Design review of a minibinder for a Leptospira decaprenylcistransferase-like protein

The target is the di-trans,poly-cis-decaprenylcistransferase-like protein from Leptospira.

Target sequence: MNYGSRDELLRAAQELFLERKRSKVALEKPLKEKEFEKFLYTSILPPVDLLIRTAGEQRLSNFLLWQSAYAELYFTDTLWPEFDKNSLVDSLKWYETRTRKFGGLTNG

Starting binder sequence: QNFYNWPFPGSGHVYLRASDGEIEFESDEPIPDSFVEYLRELLEALRDVLGKNVEIYAQRLKNGEYATLIRSSSGRHYLLLFRE

Predicted structure:
Amino acid sequence: MNYGSRDELLRAAQELFLERKRSKVALEKPLKEKEFEKFLYTSILPPVDLLIRTAGEQRLSNFLLWQSAYAELYFTDTLWPEFDKNSLVDSLKWYETRTRKFGGLTNG
Amino acid sequence: QNFYNWPFPGSGHVYLRASDGEIEFESDEPIPDSFVEYLRELLEALRDVLGKNVEIYAQRLKNGEYATLIRSSSGRHYLLLFRE
């Protein structure tokens, strides 16, 4: 099965409660984001910083829904064969202006 | 699976890594040559902008879409969603 974010989230929730049962933690204890994130495929990775979507699409396609919660979203009508080096540089320059607006943090 | 730090399930994985003038490529099934060439060009562009150590991971999705994750030496993650 290829990756799907909704399936990932359902799996993570099930694994969290199985672990709570195994560790004798009350199942009704309120969930915390850090506890839940441990069960994601990306548990050891930072969240997504920038999402680039080509071909005029403006949707996430069930990919990294949780991990992209705070990502900057860059949408372009350019198709992937034409999304070249200059297109990439433009998106990164755009991203840099977003992070500067948000408080002047350095970006990567 | 830890596809060199990208533990996503399924098949259709493509991995490229650039370091100090070498490019490593790995995939678990045949990938169109045109897409592979595109990813190599993208990797070169990313090295020019983000630095020497850049990794690209891609997975072919349904409907001809590709999910592409990029990691730079600074640790930032970029997600590209392509459509053929």
């Amino acid at each position: 099965m290829n990756y799907g974010s909704r399936d990932e989230l359902l799996r993570a929730a099930q694994e969290l409660f199985l672990e709570r049962k195994r560790s004798k933690v009350a199942l009704e204890k309120p969930l915390k984001e850090k506890e839940f994130e441990k069960f994601l495929y990306t548990s050891i990775l930072p969240p997504v910083d920038l999402l680039i979507r080509t071909a005029g699409e403006q949707r996430l396609s069930n990919f990294l829904l949780w991990q992209s919660a705070y990502a900057e979203l860059y949408f372009t009508d350019t198709l992937w064969p034409e999304f070249d080096k200059n297109s990439l540089v433009d998106s990164l320059k755009w991203y840099e202006t977003r992070t500067r607006k948000f408080g002047g943090l350095t970006n990567g | 699976q830890n596809f060199y730090n990208w533990p996503f399930p399924g098949s259709g994985h493509v991995y490229l890594r650039a370091s100090d003038g070498e490019i490593e490529f790995e995939s678990d099934e045949p990938i169109p040559d045109s897409f592979v060439e595109y990813l190599r060009e993208l990797l070169e562009a990313l090295r020019d902008v983000l630095g020497k150590n850049v990794e690209i991971y891609a997975q072919r999705l349904k409907n001809g879409e590709y999910a592409t994750l990029i990691r730079s030496s600074s640790g930032r993650h970029y997600l590209l969603l392509f459509r053929e």

All structures and outcomes here are computed predictions, and none has been checked by experiment.

The first variant, Glu65Thr + Tyr78Lys, is predicted to bind about as well as the starting design, which remains the running best. Thr65, in the binder's fourth strand, gives up a salt bridge to target Arg53. In the fifth strand, Tyr78 lies against target Leu50, Leu92 and Tyr95, whereas Lys78 meets target Pro46 and makes a backbone hydrogen bond to Asp49. The binder also shifts on the target, so the tie may reflect a different fit.

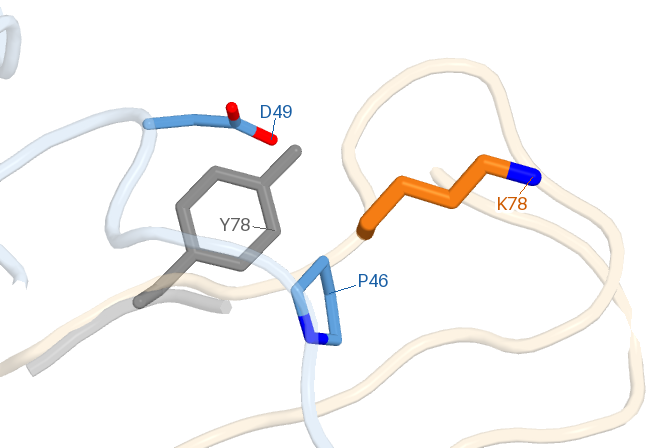
Tyr78Lys near target Pro46 and Asp49, with the old binder overlaid on the new pose, the old side chain gray, the new one orange and target residues blue. In every panel, a dashed line is a polar contact in that particular model; the text follows the consensus of the predictions, so the two can differ.

Arg76Asn, in the binder's fifth strand, is predicted to be harmless but no help, and is set aside. Asparagine keeps the contact with target Asp49 and loses arginine's hydrogen bond to the backbone of target Thr106, which suggests that this bond contributes little.

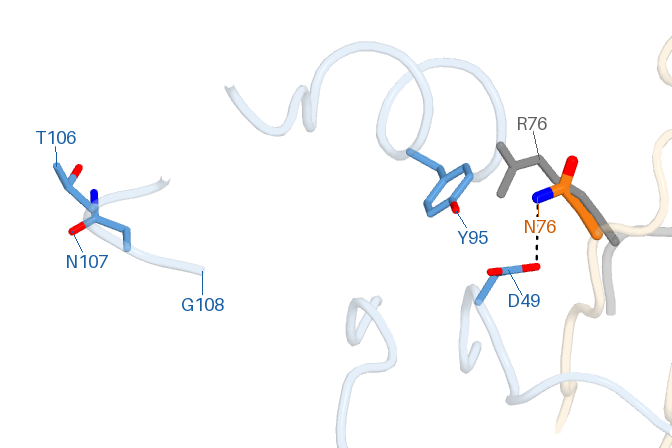
Arg76Asn with target Asp49, Tyr95 and Thr106.

Leu46Met, in the binder's helix, leaves predicted binding unchanged and is not kept. Both side chains rest against target Leu88, so one medium-sized hydrophobic group appears to serve as well as the other.

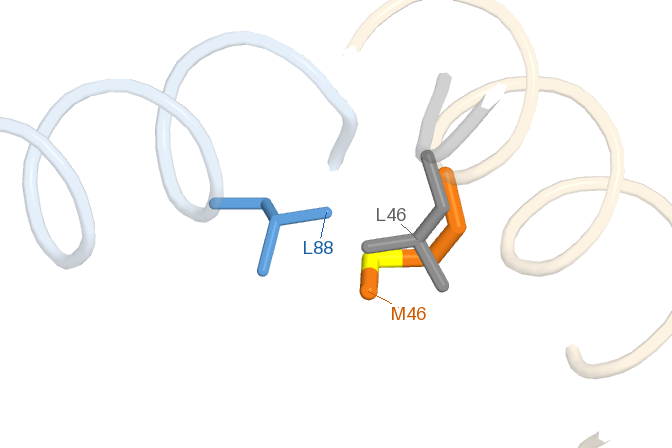
Leu46Met beside target Leu88.

Ser11Pro + Glu41Arg is predicted to bind more tightly and becomes the running best. In a binder loop, Ser11 makes a backbone hydrogen bond to target Asn2, while Pro11 only grazes Met1 and Asn2. Helix position 41 has no persistent target contact as either glutamate or arginine. Elsewhere, binder Leu61 gains a contact with target Phe63. Proline may stiffen the loop, or the charge reversal may help, but the contacts offer no clear explanation and neither replacement can be credited alone.

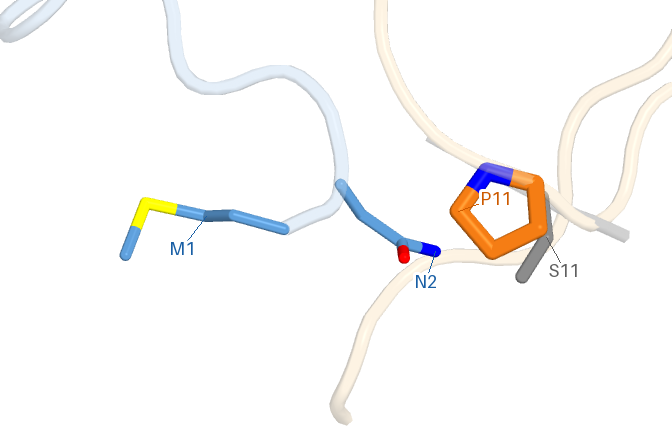
Ser11Pro next to target Met1 and Asn2.

Leu79Tyr + Glu84Ser is predicted to impair binding and is discarded. Binder Leu79, in the fifth strand, sits among target Val48, Leu51 and Phe63. Tyrosine keeps the backbone hydrogen bonds to target Leu50 and Ile52 but trades Leu51 for Leu64. At the binder's tail, Ser84 loses the backbone hydrogen bond that Glu84 makes to target Trp80. Binder Glu65 also parts from target Arg59 and Ser61. A bulky, hydroxyl-tipped ring may fit the hydrophobic site poorly, although either replacement could be responsible.

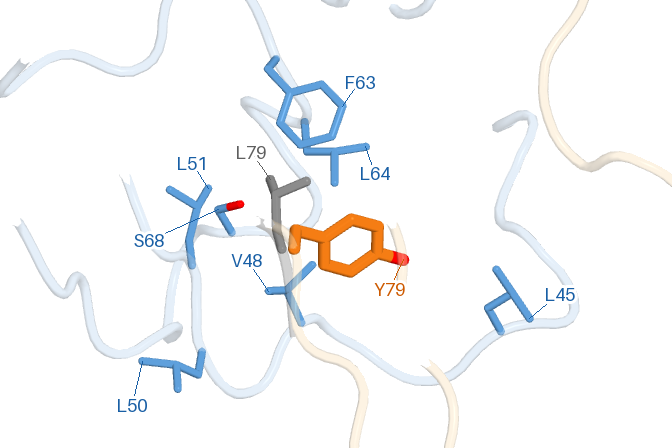
Leu79Tyr among target Val48, Leu51, Phe63 and Leu64.

Ala45Leu + Leu81Ile is level with the running best by the score and is not adopted. On the binder's helix, Ala45 touches only target Lys85, while the larger leucine also reaches Trp80 and Asp84. Binder Arg41 now hydrogen-bonds to the backbone of target Trp80 and Pro81. In the fifth strand, Ile81 stays against target Arg53 and Leu60 but lacks leucine's backbone hydrogen bond to Thr54. Gains and losses may cancel, or both may be small.

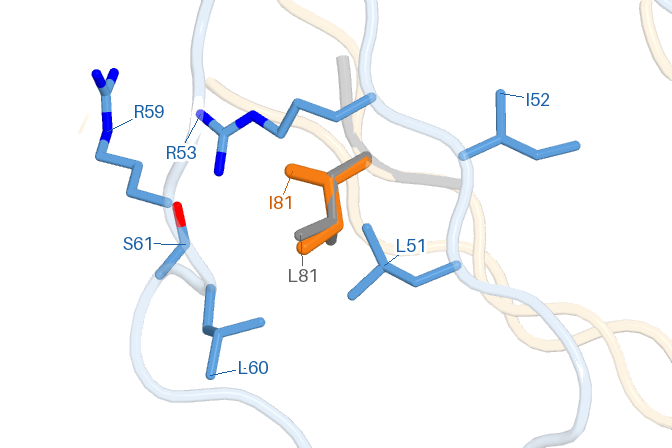
Leu81Ile with target Ile52, Arg53, Leu60 and Ser61.

Leu81Ile alone is predicted to be neutral, and the running best stands. Isoleucine keeps the backbone pairing with target Ile52 and the contact with Arg53, while losing those with Thr54 and Leu60. This strand position seems to tolerate a side chain that branches closer to the backbone, and the result gives no sign that isoleucine masks a benefit from Ala45Leu.

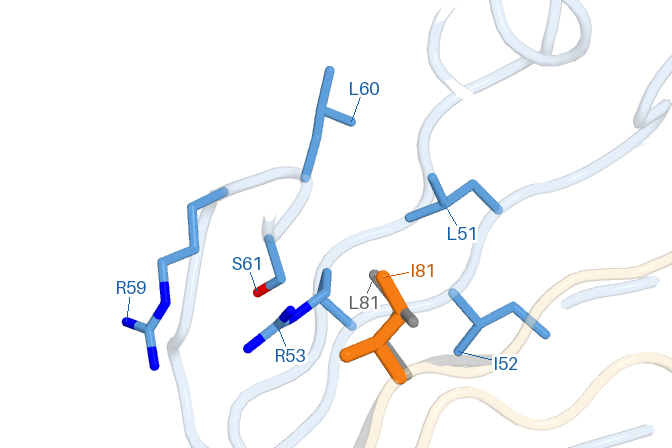
Leu81Ile alone, near target Ile52, Arg53 and Leu60.

Ala45Leu + Leu61Asp is predicted to improve binding, and both replacements are carried forward. Binder Leu45 lies against target Phe83 and Asp84, where alanine meets Lys85, and binder Arg41 again reaches the backbone of target Trp80 and Pro81. In the binder's third strand, Asp61 gives up leucine's contact with target Phe63 and only brushes Asn2. Leucine at 45 may help seat the helix, but its earlier appearance brought no predicted gain, so Asp61 or the combination may matter.

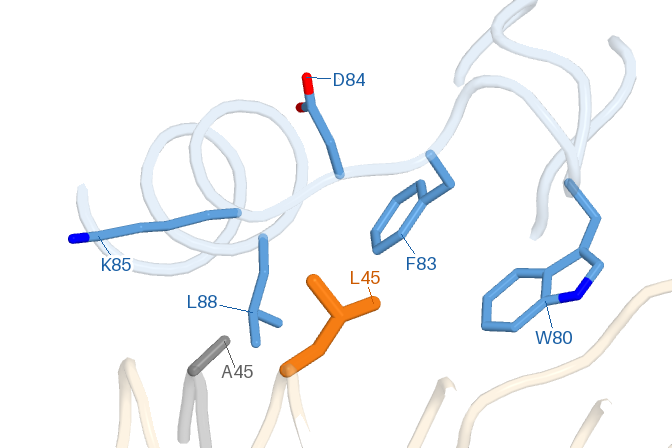
Ala45Leu with target Trp80, Phe83, Asp84 and Lys85.

Arg41Glu + Leu45Ala, which restores the binder's original helix, is predicted to bind far more weakly and is rejected. Arg41 rests on target Pro81 and hydrogen-bonds to the backbone of Trp80, Pro81 and Phe83. Glutamate cannot donate hydrogen bonds to backbone carbonyls and makes no lasting contact. Ala45 falls back from target Phe83 and Asp84 to Lys85. The two helix positions appear important as a pair, though their separate shares are unknown.

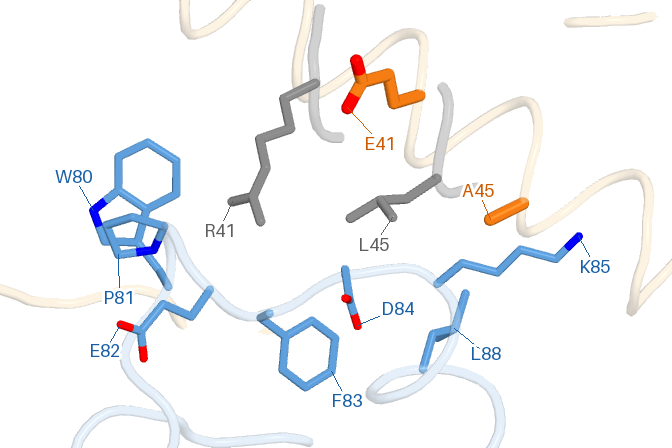
Leu45Ala and Arg41Glu beside target Trp80, Pro81, Phe83, Asp84 and Lys85.

Arg41Met + Leu80Tyr is greatly inferior by the score, so the running best is retained. Methionine is long but has no side-chain hydrogen-bond donor, and it merely skims target Phe83. In the binder's fifth strand, Tyr80 keeps leucine's contact with target Ile52 but exchanges Trp80 for Phe83. Losing arginine's backbone bonds is a plausible cause, shared with the preceding variant, but the larger ring at 80 could also be costly.

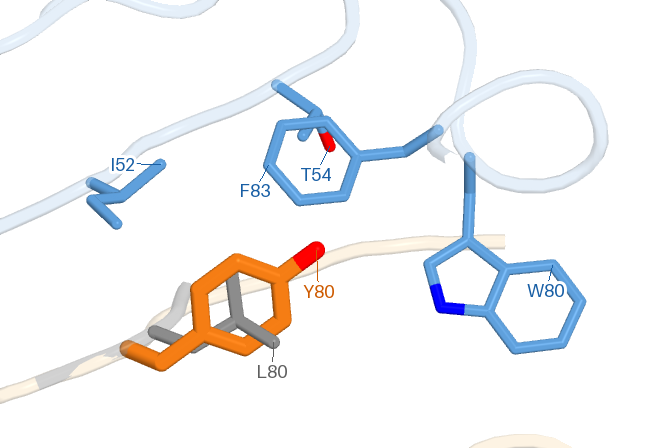
Leu80Tyr with target Ile52, Trp80 and Phe83.

Glu65Leu + Leu69Lys, both in the binder's fourth strand, is predicted to be very harmful and is dropped. Glu65 forms salt bridges with target Arg53 and Arg59 and a hydrogen bond with Ser61, all of which leucine exchanges for contact with Phe63. Lys69 still touches target Leu45 and Leu64, but brings a charge to a hydrophobic patch. Since an earlier variant tolerates threonine at 65, albeit in a shifted pose, the lysine is at least as suspect as the lost salt bridges.

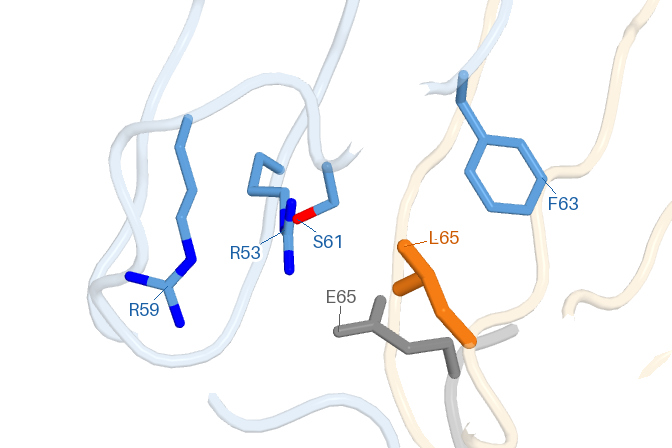
Glu65Leu with target Arg53, Arg59, Ser61 and Phe63.

Leu69Tyr is predicted to bind neither better nor worse, and leucine stays. Tyrosine keeps the contact with target Leu45, swaps Leu64 for Val48 and hydrogen-bonds to the backbone of Pro46. The site apparently has room for an uncharged ring, but the added bond brings no predicted advantage.

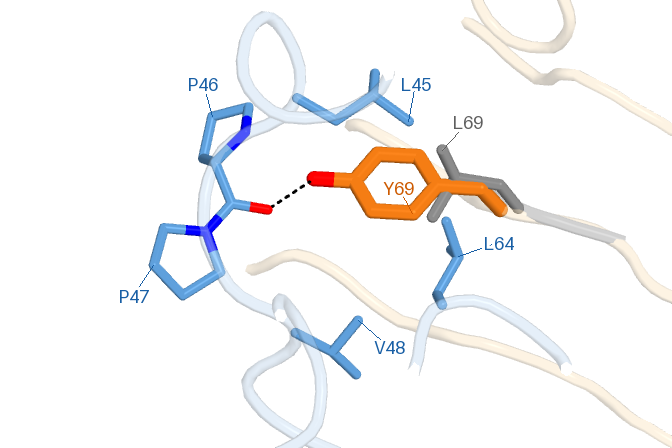
Leu69Tyr among target Leu45, Pro46, Val48 and Leu64.

Arg76Phe is predicted to bind worse and is not taken up. In the running best, binder Arg76 lies along target Asp49 and Tyr95 and forms a salt bridge with Glu96. Phenylalanine keeps the first two contacts and adds Leu50, but cannot pair with the acid. Together with the tolerated asparagine, tried on the starting design, this suggests a preference for polar side chains more than a strict need for positive charge.

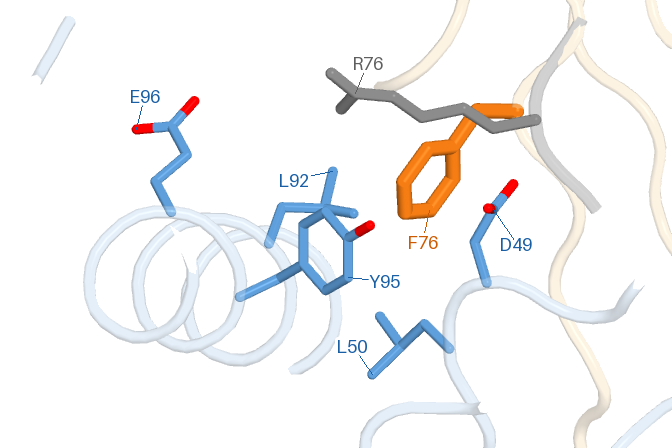
Arg76Phe with target Asp49, Leu50, Tyr95 and Glu96.

Asp48Glu, on the binder's helix, has no appreciable effect on predicted binding and is left out. Both acids touch target Lys85 and form a salt bridge with it. The flexible lysine can probably accommodate either length.

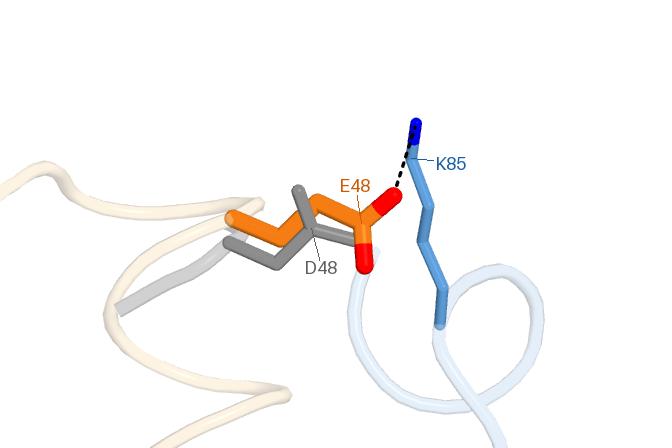
Asp48Glu beside target Lys85.

Leu79Tyr on its own is predicted to bind much more weakly, so leucine is kept. Tyrosine preserves the backbone pairing with target Leu50 and Ile52 and the contacts with Leu51 and Leu64, and it adds Val48 and Phe63. Touching more residues evidently need not mean fitting better: the ring may crowd the site or bury its hydroxyl without a partner. This also makes tyrosine the likelier cause of the predicted loss with Leu79Tyr + Glu84Ser.

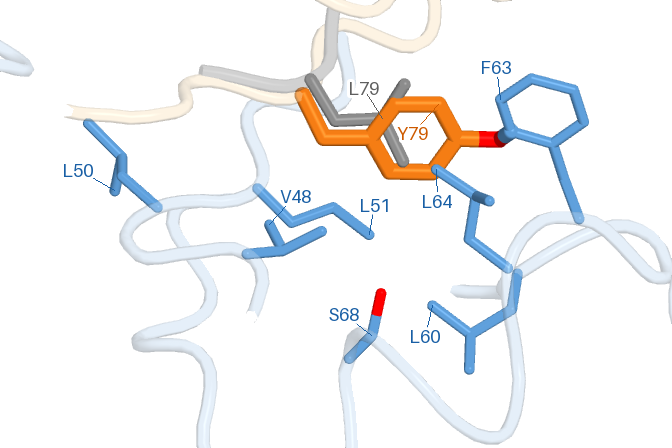
Leu79Tyr alone, among target Val48, Leu51, Phe63 and Leu64.

Phe82Asn is predicted to be helpful and gives a new running best. Near the end of the binder's fifth strand, phenylalanine touches target Trp80, while asparagine touches both Trp80 and Thr54. Farther back along the strand, binder His77 gains contact with target Leu45 and a hydrogen bond to the backbone of Pro46, although binder Glu65 loses its links to target Arg59 and Ser61. The smaller, polar side chain may let the strand settle more comfortably.

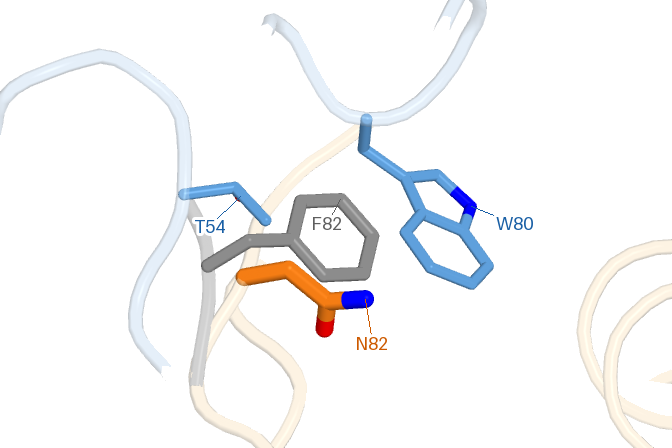
Phe82Asn with target Thr54 and Trp80.

Tyr38Arg + Leu80Val is predicted to impair binding and is not retained. Arg38 on the binder's helix still touches target Trp80, and Val80 on its strand still touches target Ile52 and Trp80. However, binder Arg41 loses its hold on target Trp80 and its contact with Pro81. A second arginine a helical turn away may displace it, or the smaller valine may loosen the packing around the tryptophan. The two effects cannot be separated.

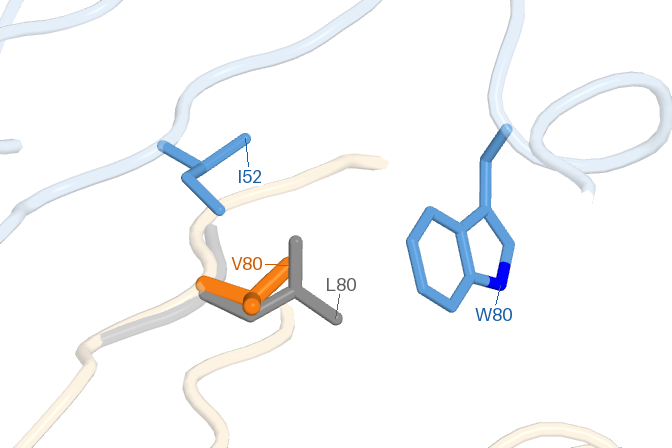
Leu80Val with target Ile52 and Trp80.

The best design overall carries Ser11Pro + Glu41Arg + Ala45Leu + Leu61Asp + Phe82Asn. It is predicted to bind far better than the starting design, with a confidently modelled interface.

Final binder sequence: QNFYNWPFPGPGHVYLRASDGEIEFESDEPIPDSFVEYLRRLLELLRDVLGKNVEIYAQRDKNGEYATLIRSSSGRHYLLLNRE

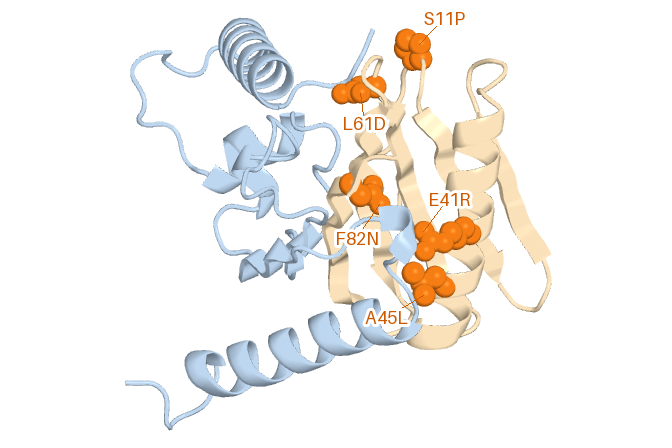
The final complex, with the target pale blue, the binder pale orange and the side chains that differ from the start shown as orange spheres.

The predictions favor a binder whose strand, at positions 77 to 81, pairs backbone to backbone with the target from Asp49 to Thr54. Along it, they favor leucine at 79 against target Val48, Leu51 and Leu64, leucine at 80 against target Ile52 and Trp80, leucine or isoleucine at 81, and a small, polar asparagine at 82. Binder position 76 does best with a polar side chain, and 69 accepts leucine or tyrosine. Binder Glu65 complements target Arg53, though it is not shown to be essential.

On the binder's helix, the predictions favor Arg41 bonding to the target backbone at Trp80, Pro81 and Phe83, together with Leu45 against target Asp84 and Lys85, and either acid at 48. Binder Pro11 and Asp61 belong to favored pairs, but their own contributions are unresolved.

The clearest replacements to avoid are tyrosine at 79 and phenylalanine at 76, each predicted to be harmful alone. Removing Arg41, resizing Leu80, placing lysine at 69 with leucine at 65, and putting arginine at 38 are disfavored on the weaker evidence of paired replacements.